User: Which surface of the UPF0033 domain-containing protein from Streptomycetaceae does this antibody Fv cover?

Target: MTAAGEADITVDGTGLLCVTLLLGLRAAIEDAAPGTHVHVMATDPAAPLDLPAWCHMTGHHYLGPVPNTAEPPVYALRLTTDARPTHPDAPWHTTEPSAGRREFT

Starting Fv: VH: EVQLVQSGAEVKKPGSSVKVSCKASGGSFIIYFFSWVRQAPGQGLEWMGAISPISGKPNYAQKFQGRVTITADESTSTAYMELSSLRSEDTAVYYCARALFFSSALDYWGQGTLVTVSS VL: NFMLTQPHSVSESPGKTVTISCTRSSGSIAKYYAQWYQQRPGSAPTTVIYENSKRFSGVPDRFSGSIDSSSNSASLTISGLKTEDEADYYCQSVDTSRLARVFGGGTKLTVL

Folding the sequences together gives this model.
Amino acid sequence: MTAAGEADITVDGTGLLCVTLLLGLRAAIEDAAPGTHVHVMATDPAAPLDLPAWCHMTGHHYLGPVPNTAEPPVYALRLTTDARPTHPDAPWHTTEPSAGRREFT
Amino acid sequence: EVQLVQSGAEVKKPGSSVKVSCKASGGSFIIYFFSWVRQAPGQGLEWMGAISPISGKPNYAQKFQGRVTITADESTSTAYMELSSLRSEDTAVYYCARALFFSSALDYWGQGTLVTVSS
Amino acid sequence: NFMLTQPHSVSESPGKTVTISCTRSSGSIAKYYAQWYQQRPGSAPTTVIYENSKRFSGVPDRFSGSIDSSSNSASLTISGLKTEDEADYYCQSVDTSRLARVFGGGTKLTVL
């Protein structure tokens, strides 16, 4: 059983703002199977706030910070079969229609 | 239709506390950050802090650290801001506003809550 | 810690173009998104420009935003000025080291 300390995919977001990091994450997992464990290296102090929000929006499981990582911090998530897809160039926007919903472009 | 509806105006004495509510409707609550921004009469906008309901972790502007408490209640889709040890310079309109990510624009704003601090 | 400095006021005639500057005192403005908000008297702010240059839904195309790395500034440009553009305008950026939003001081636009 893979815990938060092991990864199938590692995404290097060192030095990136979360919006750019999320674009890289979306590309890295595009063809990944459900159940895949992903580690995200992130130095943006907003990452521990923005990554859980993105996981909730897309249906992926946020697993939290990987123990004993700080240079850079590493955060773990697990892909699911129920994930809502995002636009490749706007990973925070879902592709499902939502009447009256305001979305960033 | 997304709406952020805030609690009504308040008149407070120096040294007391105020708690302002911000009820979100018409959209998802827990995926957004909720910020509190105040504006003293004739002055500009001043960011006070924010919370993500998913993480439950608030972030505060240094100026307000120790006096402000920001919370969120998912069951009622309501964010709260409590400001303690009130002084006359805390007289302002207090706005809540949301953003999808911390670094994103504040896309919807509440109507504002006037808090008047006077003896 | 950084500041965003805007002119206190600008004015221009209807039909003309105005540019409101927003200069970041430290750290690169180009590294972080700049946002612009409009506030009409007695109302809450509304978003005009997000992500440096993107117009928010319903904002006319005569509003535009830009970044200039050499002056470390963001700019809001309003062409074809109308009297309804008379408002206060605020730029905003983020301080990721402190997890804080920082507003500029605001610019009162008068359309004469």

Model: It covers a largely hydrophobic patch, including helical V19 and L49 to M57, and loop residues L17, P45, A46 and W92. Numbering is sequential along each chain, and residues without a chain label are the target's. All structures and binding effects here are computed, not measured.

User: Light-chain T96 rests on P45, while light-chain F56 has no steady contact. Where does light-chain F56A plus T96R stand against the start?

Model: Behind it in predicted binding. No reliable pose emerges, so the cause is unclear.

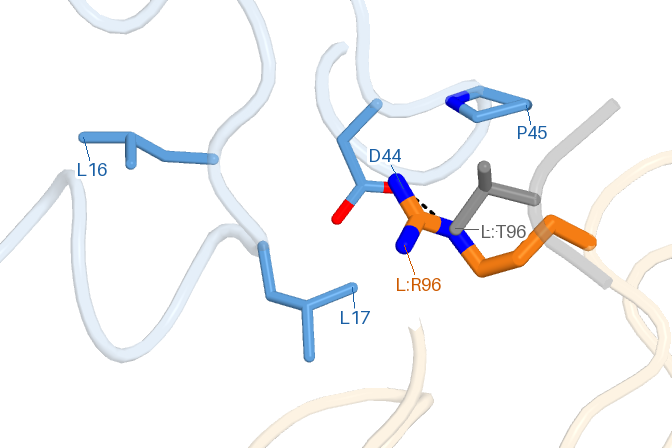
Light-chain T96R is shown near L17 and P45, with the old side chain gray, the new orange and target residues blue. These views use one predicted model apiece and draw its polar contacts as dashes; some don't hold up in repeat predictions, and the text doesn't count them.

User: Heavy-chain D107 touches F104, and light-chain L99 touches P45 and A46. Is heavy-chain D107F with light-chain L99R positive, negative or null for affinity?

Model: Negative, as modelled. The pose is uncertain; arginine may suit that nonpolar loop poorly, but either substitution could be responsible.

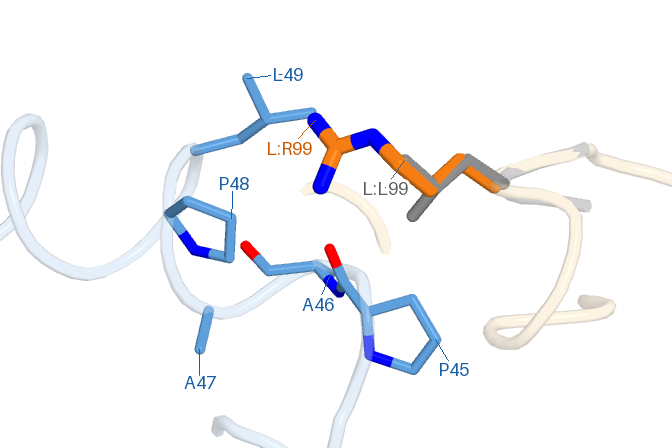
Light-chain L99R is overlaid on the earlier pose near P45 and A46.

User: Is binding preserved with heavy-chain G56D and light-chain F56A, where neither original residue makes steady contact?

Model: Essentially preserved, in the prediction. Neither replacement engages the target, though the pose shifts and heavy-chain L100 leaves F104. The pair is not kept, but it points to light-chain T96R as the first step's likely problem.

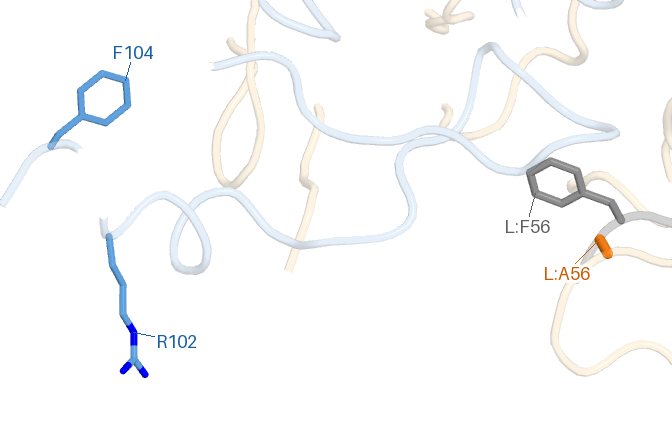
Light-chain F56A is shown with R102 and F104.

User: Heavy-chain I31 meets H56 and M57; heavy-chain F102 meets A46, and its backbone hydrogen-bonds to D50. What happens with heavy-chain I31Y plus F102K?

Model: Predicted binding gets weaker. There is no dependable pose, and disturbing either hydrophobic contact could explain the loss.

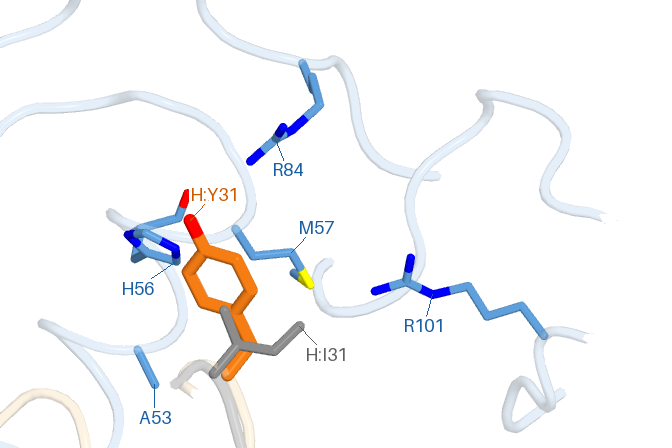
Heavy-chain I31Y is overlaid on the earlier pose near H56 and M57.

User: Heavy-chain I30 lies against H56, and light-chain T96 against P45. Is heavy-chain I30K with light-chain T96D deleterious?

Model: Yes, it is predicted to be. The complex cannot be placed confidently, though either new charge may be costly to bury. The start remains the best design so far.

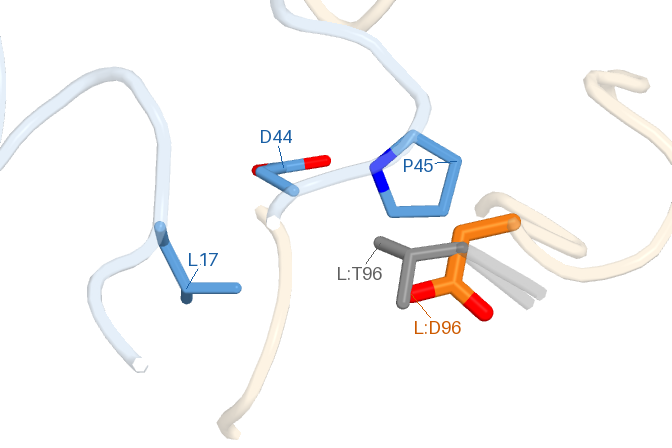
Light-chain T96D is shown with L17, D44 and P45.

User: Heavy-chain S103 only grazes V19 and D50. Is binding increased, decreased or unchanged by heavy-chain S103Y?

Model: Greatly increased, by prediction, making this the best design so far. The tyrosine, in CDR-H3, packs against L17, C18, V19 and D44 and hydrogen-bonds to D44. Its ring probably fills space that serine leaves empty, while its hydroxyl suits the acidic rim. The pose also shifts, and light-chain E51 gains a hydrogen bond to W92.

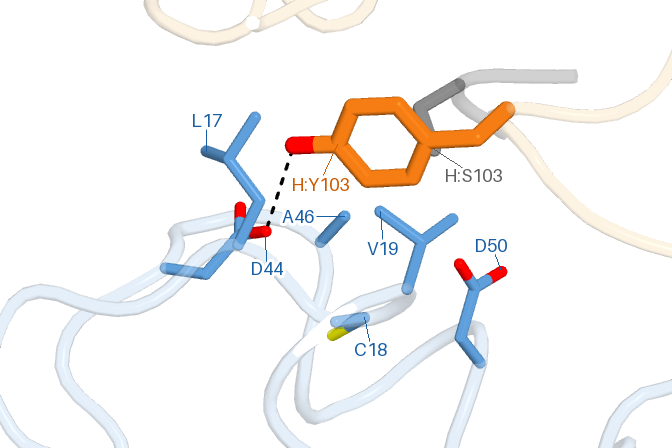
Heavy-chain S103Y is shown with L17, C18, V19 and D44.

User: Light-chain R55 just brushes T105. Where does light-chain R55L stand against the new best?

Model: Level in predicted binding, and it is not kept. Leucine also hardly reaches T105, so the chemistry here probably matters little.

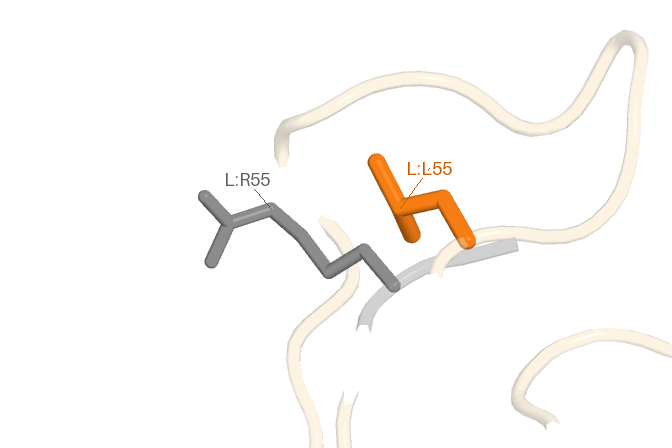
Light-chain R55L is shown with no target residue close enough to draw.

User: What is the effect on affinity of heavy-chain I30S, which replaces the isoleucine against H56?

Model: Null, as computed, so isoleucine stays. Serine makes no steady contact, and light-chain Y50 loses a hydrogen bond to the T105 backbone, suggesting that both interactions are dispensable.

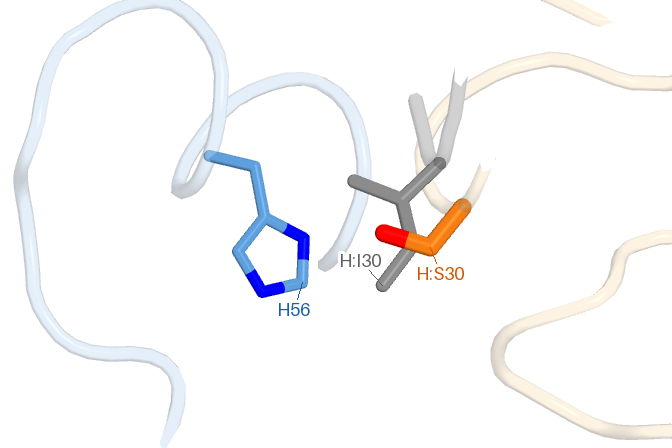
Heavy-chain I30S is shown with H56.

User: Light-chain E51 leans on W92 and hydrogen-bonds to W92 and H93. Is binding preserved with light-chain E51V?

Model: No, predicted binding is reduced. Valine still touches W92, but its side chain cannot hydrogen-bond. The pose shifts and light-chain contacts with F104 and T105 are lost too, which may add to the cost.

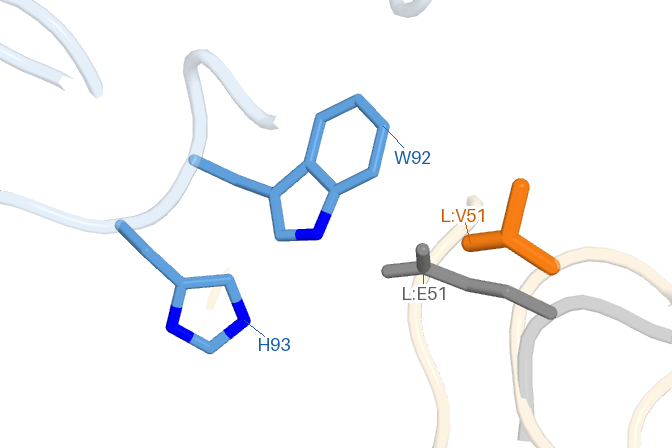
Light-chain E51V is shown with W92 and H93.

User: Light-chain T96 now only skims L17, D44 and P45. What happens with light-chain T96R alone?

Model: Modelled binding gets weaker, even though arginine packs against L17 and P45. Placing a charge against nonpolar side chains may cost more than the added contact returns.

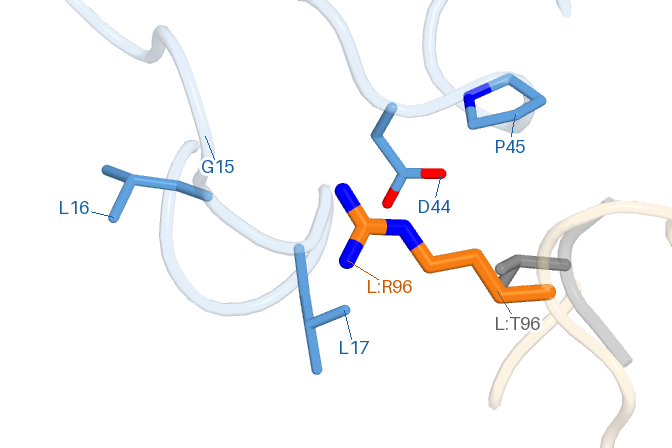
Light-chain T96R is shown with L17, D44 and P45.

User: Light-chain F56 now sits against F104. Is light-chain F56P deleterious?

Model: No, it is predicted to be advantageous and is carried forward. Proline touches the same residue, so the contacts do not explain the gain; it may stiffen this end of CDR-L2.

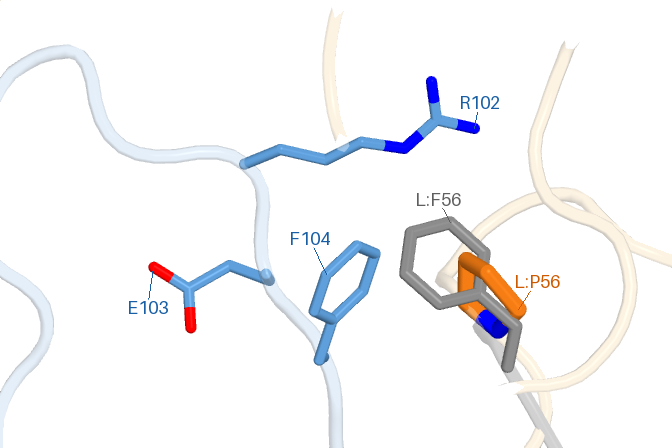
Light-chain F56P is shown with R102, E103 and F104.

User: Heavy-chain A105 also contacts F104. How would you classify heavy-chain A105L?

Model: Predicted binding is decreased. Leucine retains that contact and adds no other, so perhaps its bulk is hard to accommodate.

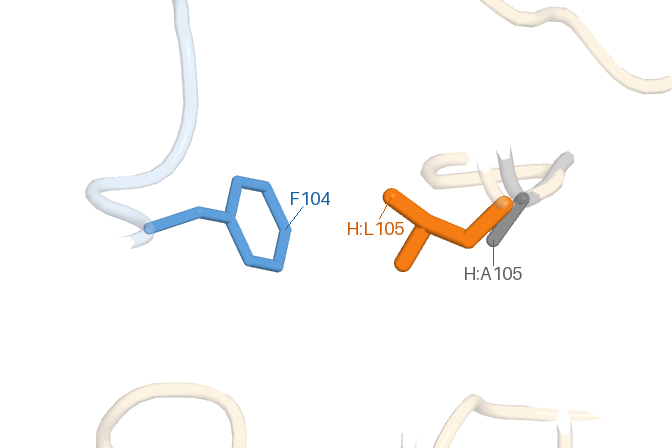
Heavy-chain A105L is shown with F104.

User: Light-chain Y33 meets V19 and W92, while light-chain T96 still skims L17, D44 and P45. Where does light-chain Y33W plus T96L stand?

Model: Level with the best design so far in predicted binding, and neither is kept. Tryptophan holds both partners and leucine rests on P45. Gains such as heavy-chain L100 reaching M57 may offset heavy-chain Y103 losing its packing against D44.

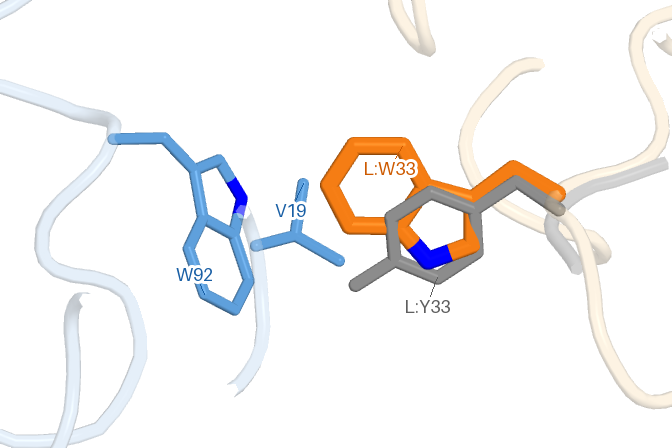
Light-chain Y33W is shown with V19 and W92.

User: Heavy-chain R98 lightly touches G100, R101 and R102. Is heavy-chain R98Q positive, negative or null?

Model: Null for predicted affinity, so arginine stays. Glutamine only grazes R101, and although contacts appear elsewhere, this position seems too peripheral for its charge to matter.

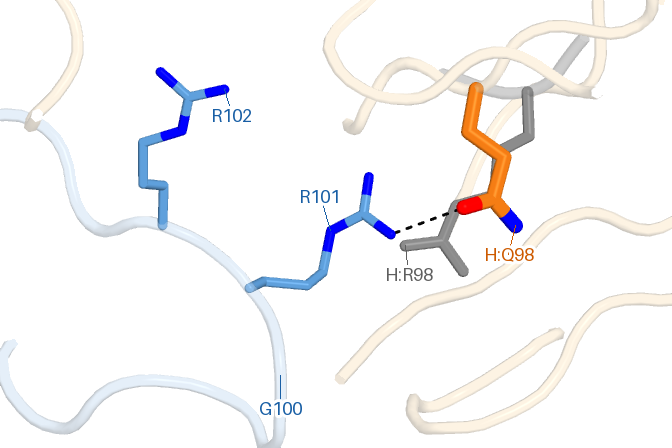
Heavy-chain R98Q is shown with G100, R101 and R102.

User: Heavy-chain Y103 covers L17, C18 and V19 and hydrogen-bonds to D44. Is binding preserved with heavy-chain Y103R?

Model: No, it is predicted to fall sharply. Arginine keeps L17 and forms a salt bridge with D44, but gives up C18 and V19. Charge pairing apparently cannot replace the ring's packing.

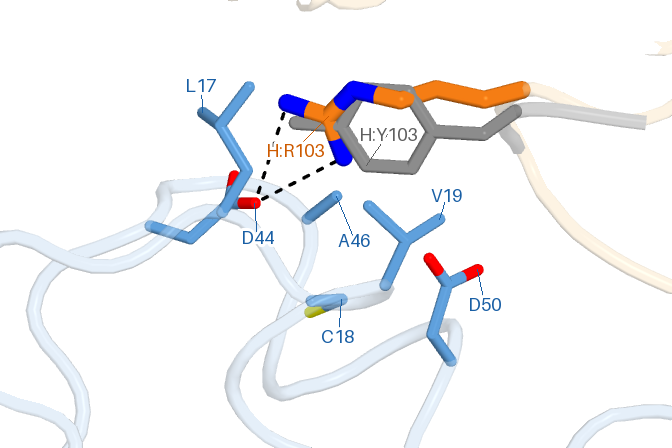
Heavy-chain Y103R is shown with L17, C18, V19 and D44.

User: Heavy-chain F101 contacts D50, A53, W54, M57 and W92, and light-chain Y33 contacts V19 and W92. What happens with heavy-chain F101G plus light-chain Y33F?

Model: Predicted binding improves greatly, and both are carried forward. Glycine scarcely reaches D50 and W92, while the new phenylalanine keeps V19. Heavy-chain I30, I31 and L100 gain contacts with H56, M57 and W92 respectively, although light-chain E51 loses both hydrogen bonds. Removing bulk may let neighbouring residues settle closer, but neither substitution can be credited alone.

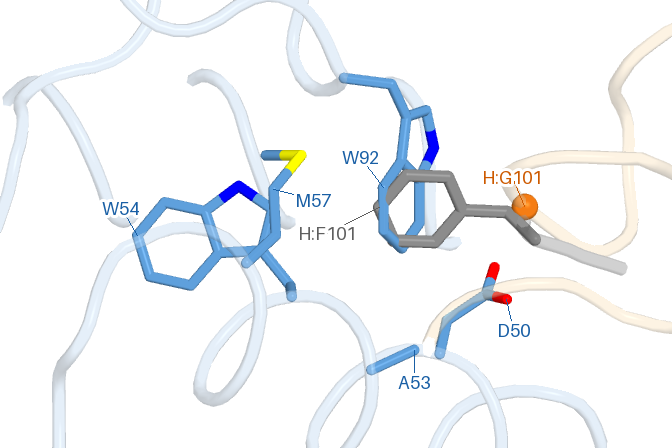
Heavy-chain F101G is shown with D50, A53, W54, M57 and W92.

User: Heavy-chain I54 lies across P52, A53 and H56. Is heavy-chain I54L deleterious?

Model: No, it is modelled as neutral and is not kept. Leucine holds P52 and A53 but loses H56, while heavy-chain F33 gains D50. Either aliphatic shape seems to suit this helix face.

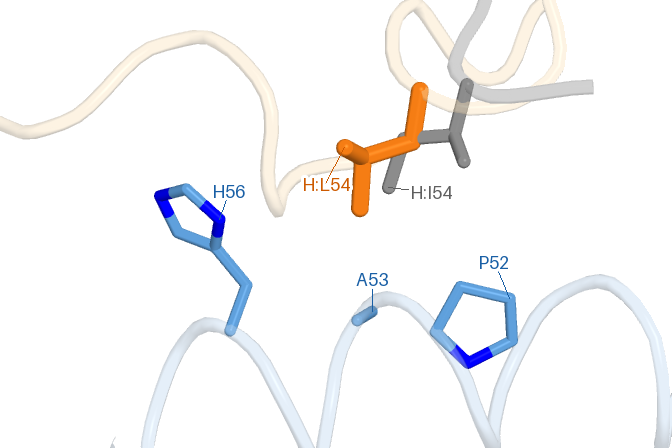
Heavy-chain I54L is shown with P52, A53 and H56.

User: Heavy-chain F102 still meets A46 and bonds to D50 through its backbone, while heavy-chain S104 brushes W92. How would you classify heavy-chain F102N plus S104W?

Model: Predicted binding is greatly decreased. No trustworthy pose results; losing the phenyl ring, crowding the loop with tryptophan, or both could be responsible.

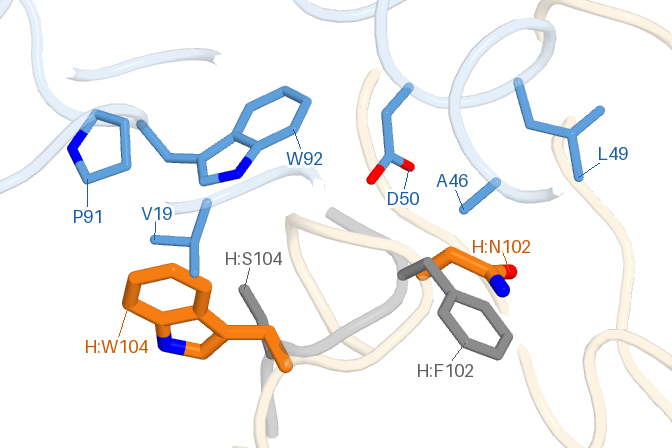
Heavy-chain F102N and S104W are shown with A46, D50 and W92.

User: Which design ranks best overall?

Model: The one with heavy-chain F101G and S103Y and light-chain Y33F and F56P. It is predicted to bind far better than the start, with a confidently modelled interface.

Its sequence is: VH: EVQLVQSGAEVKKPGSSVKVSCKASGGSFIIYFFSWVRQAPGQGLEWMGAISPISGKPNYAQKFQGRVTITADESTSTAYMELSSLRSEDTAVYYCARALGFYSALDYWGQGTLVTVSS VL: NFMLTQPHSVSESPGKTVTISCTRSSGSIAKYFAQWYQQRPGSAPTTVIYENSKRPSGVPDRFSGSIDSSSNSASLTISGLKTEDEADYYCQSVDTSRLARVFGGGTKLTVL

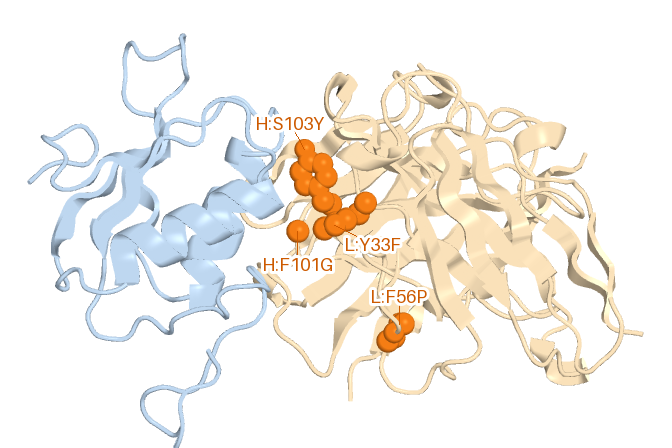
The whole final complex is shown with the target pale blue, the binder pale orange and side chains that differ from the start as orange spheres.

User: What does this target want from a binder?

Model: The predictions most clearly favor tyrosine at heavy-chain 103, covering L17 to V19 and hydrogen-bonding to D44. Aromatic residues surround it: light-chain Y32 on L17, light-chain F33 on V19, heavy-chain F33 on L49, and heavy-chain F102 on A46, its backbone bonded to D50. Aliphatic residues complete the patch, with heavy-chain I31 and I54 along the helix, heavy-chain L100 on W92, and light-chain L99 on P45, A46 and L49.

They also favor proline at light-chain 56, and glycine at heavy-chain 101 when paired with light-chain F33. They disfavor arginine at heavy-chain 103 or light-chain 96, leucine at heavy-chain 105, and valine at light-chain 51, at least where the glutamate makes hydrogen bonds. Polar replacements for heavy-chain F102 or light-chain L99 also look unfavorable, though that evidence comes only from paired substitutions.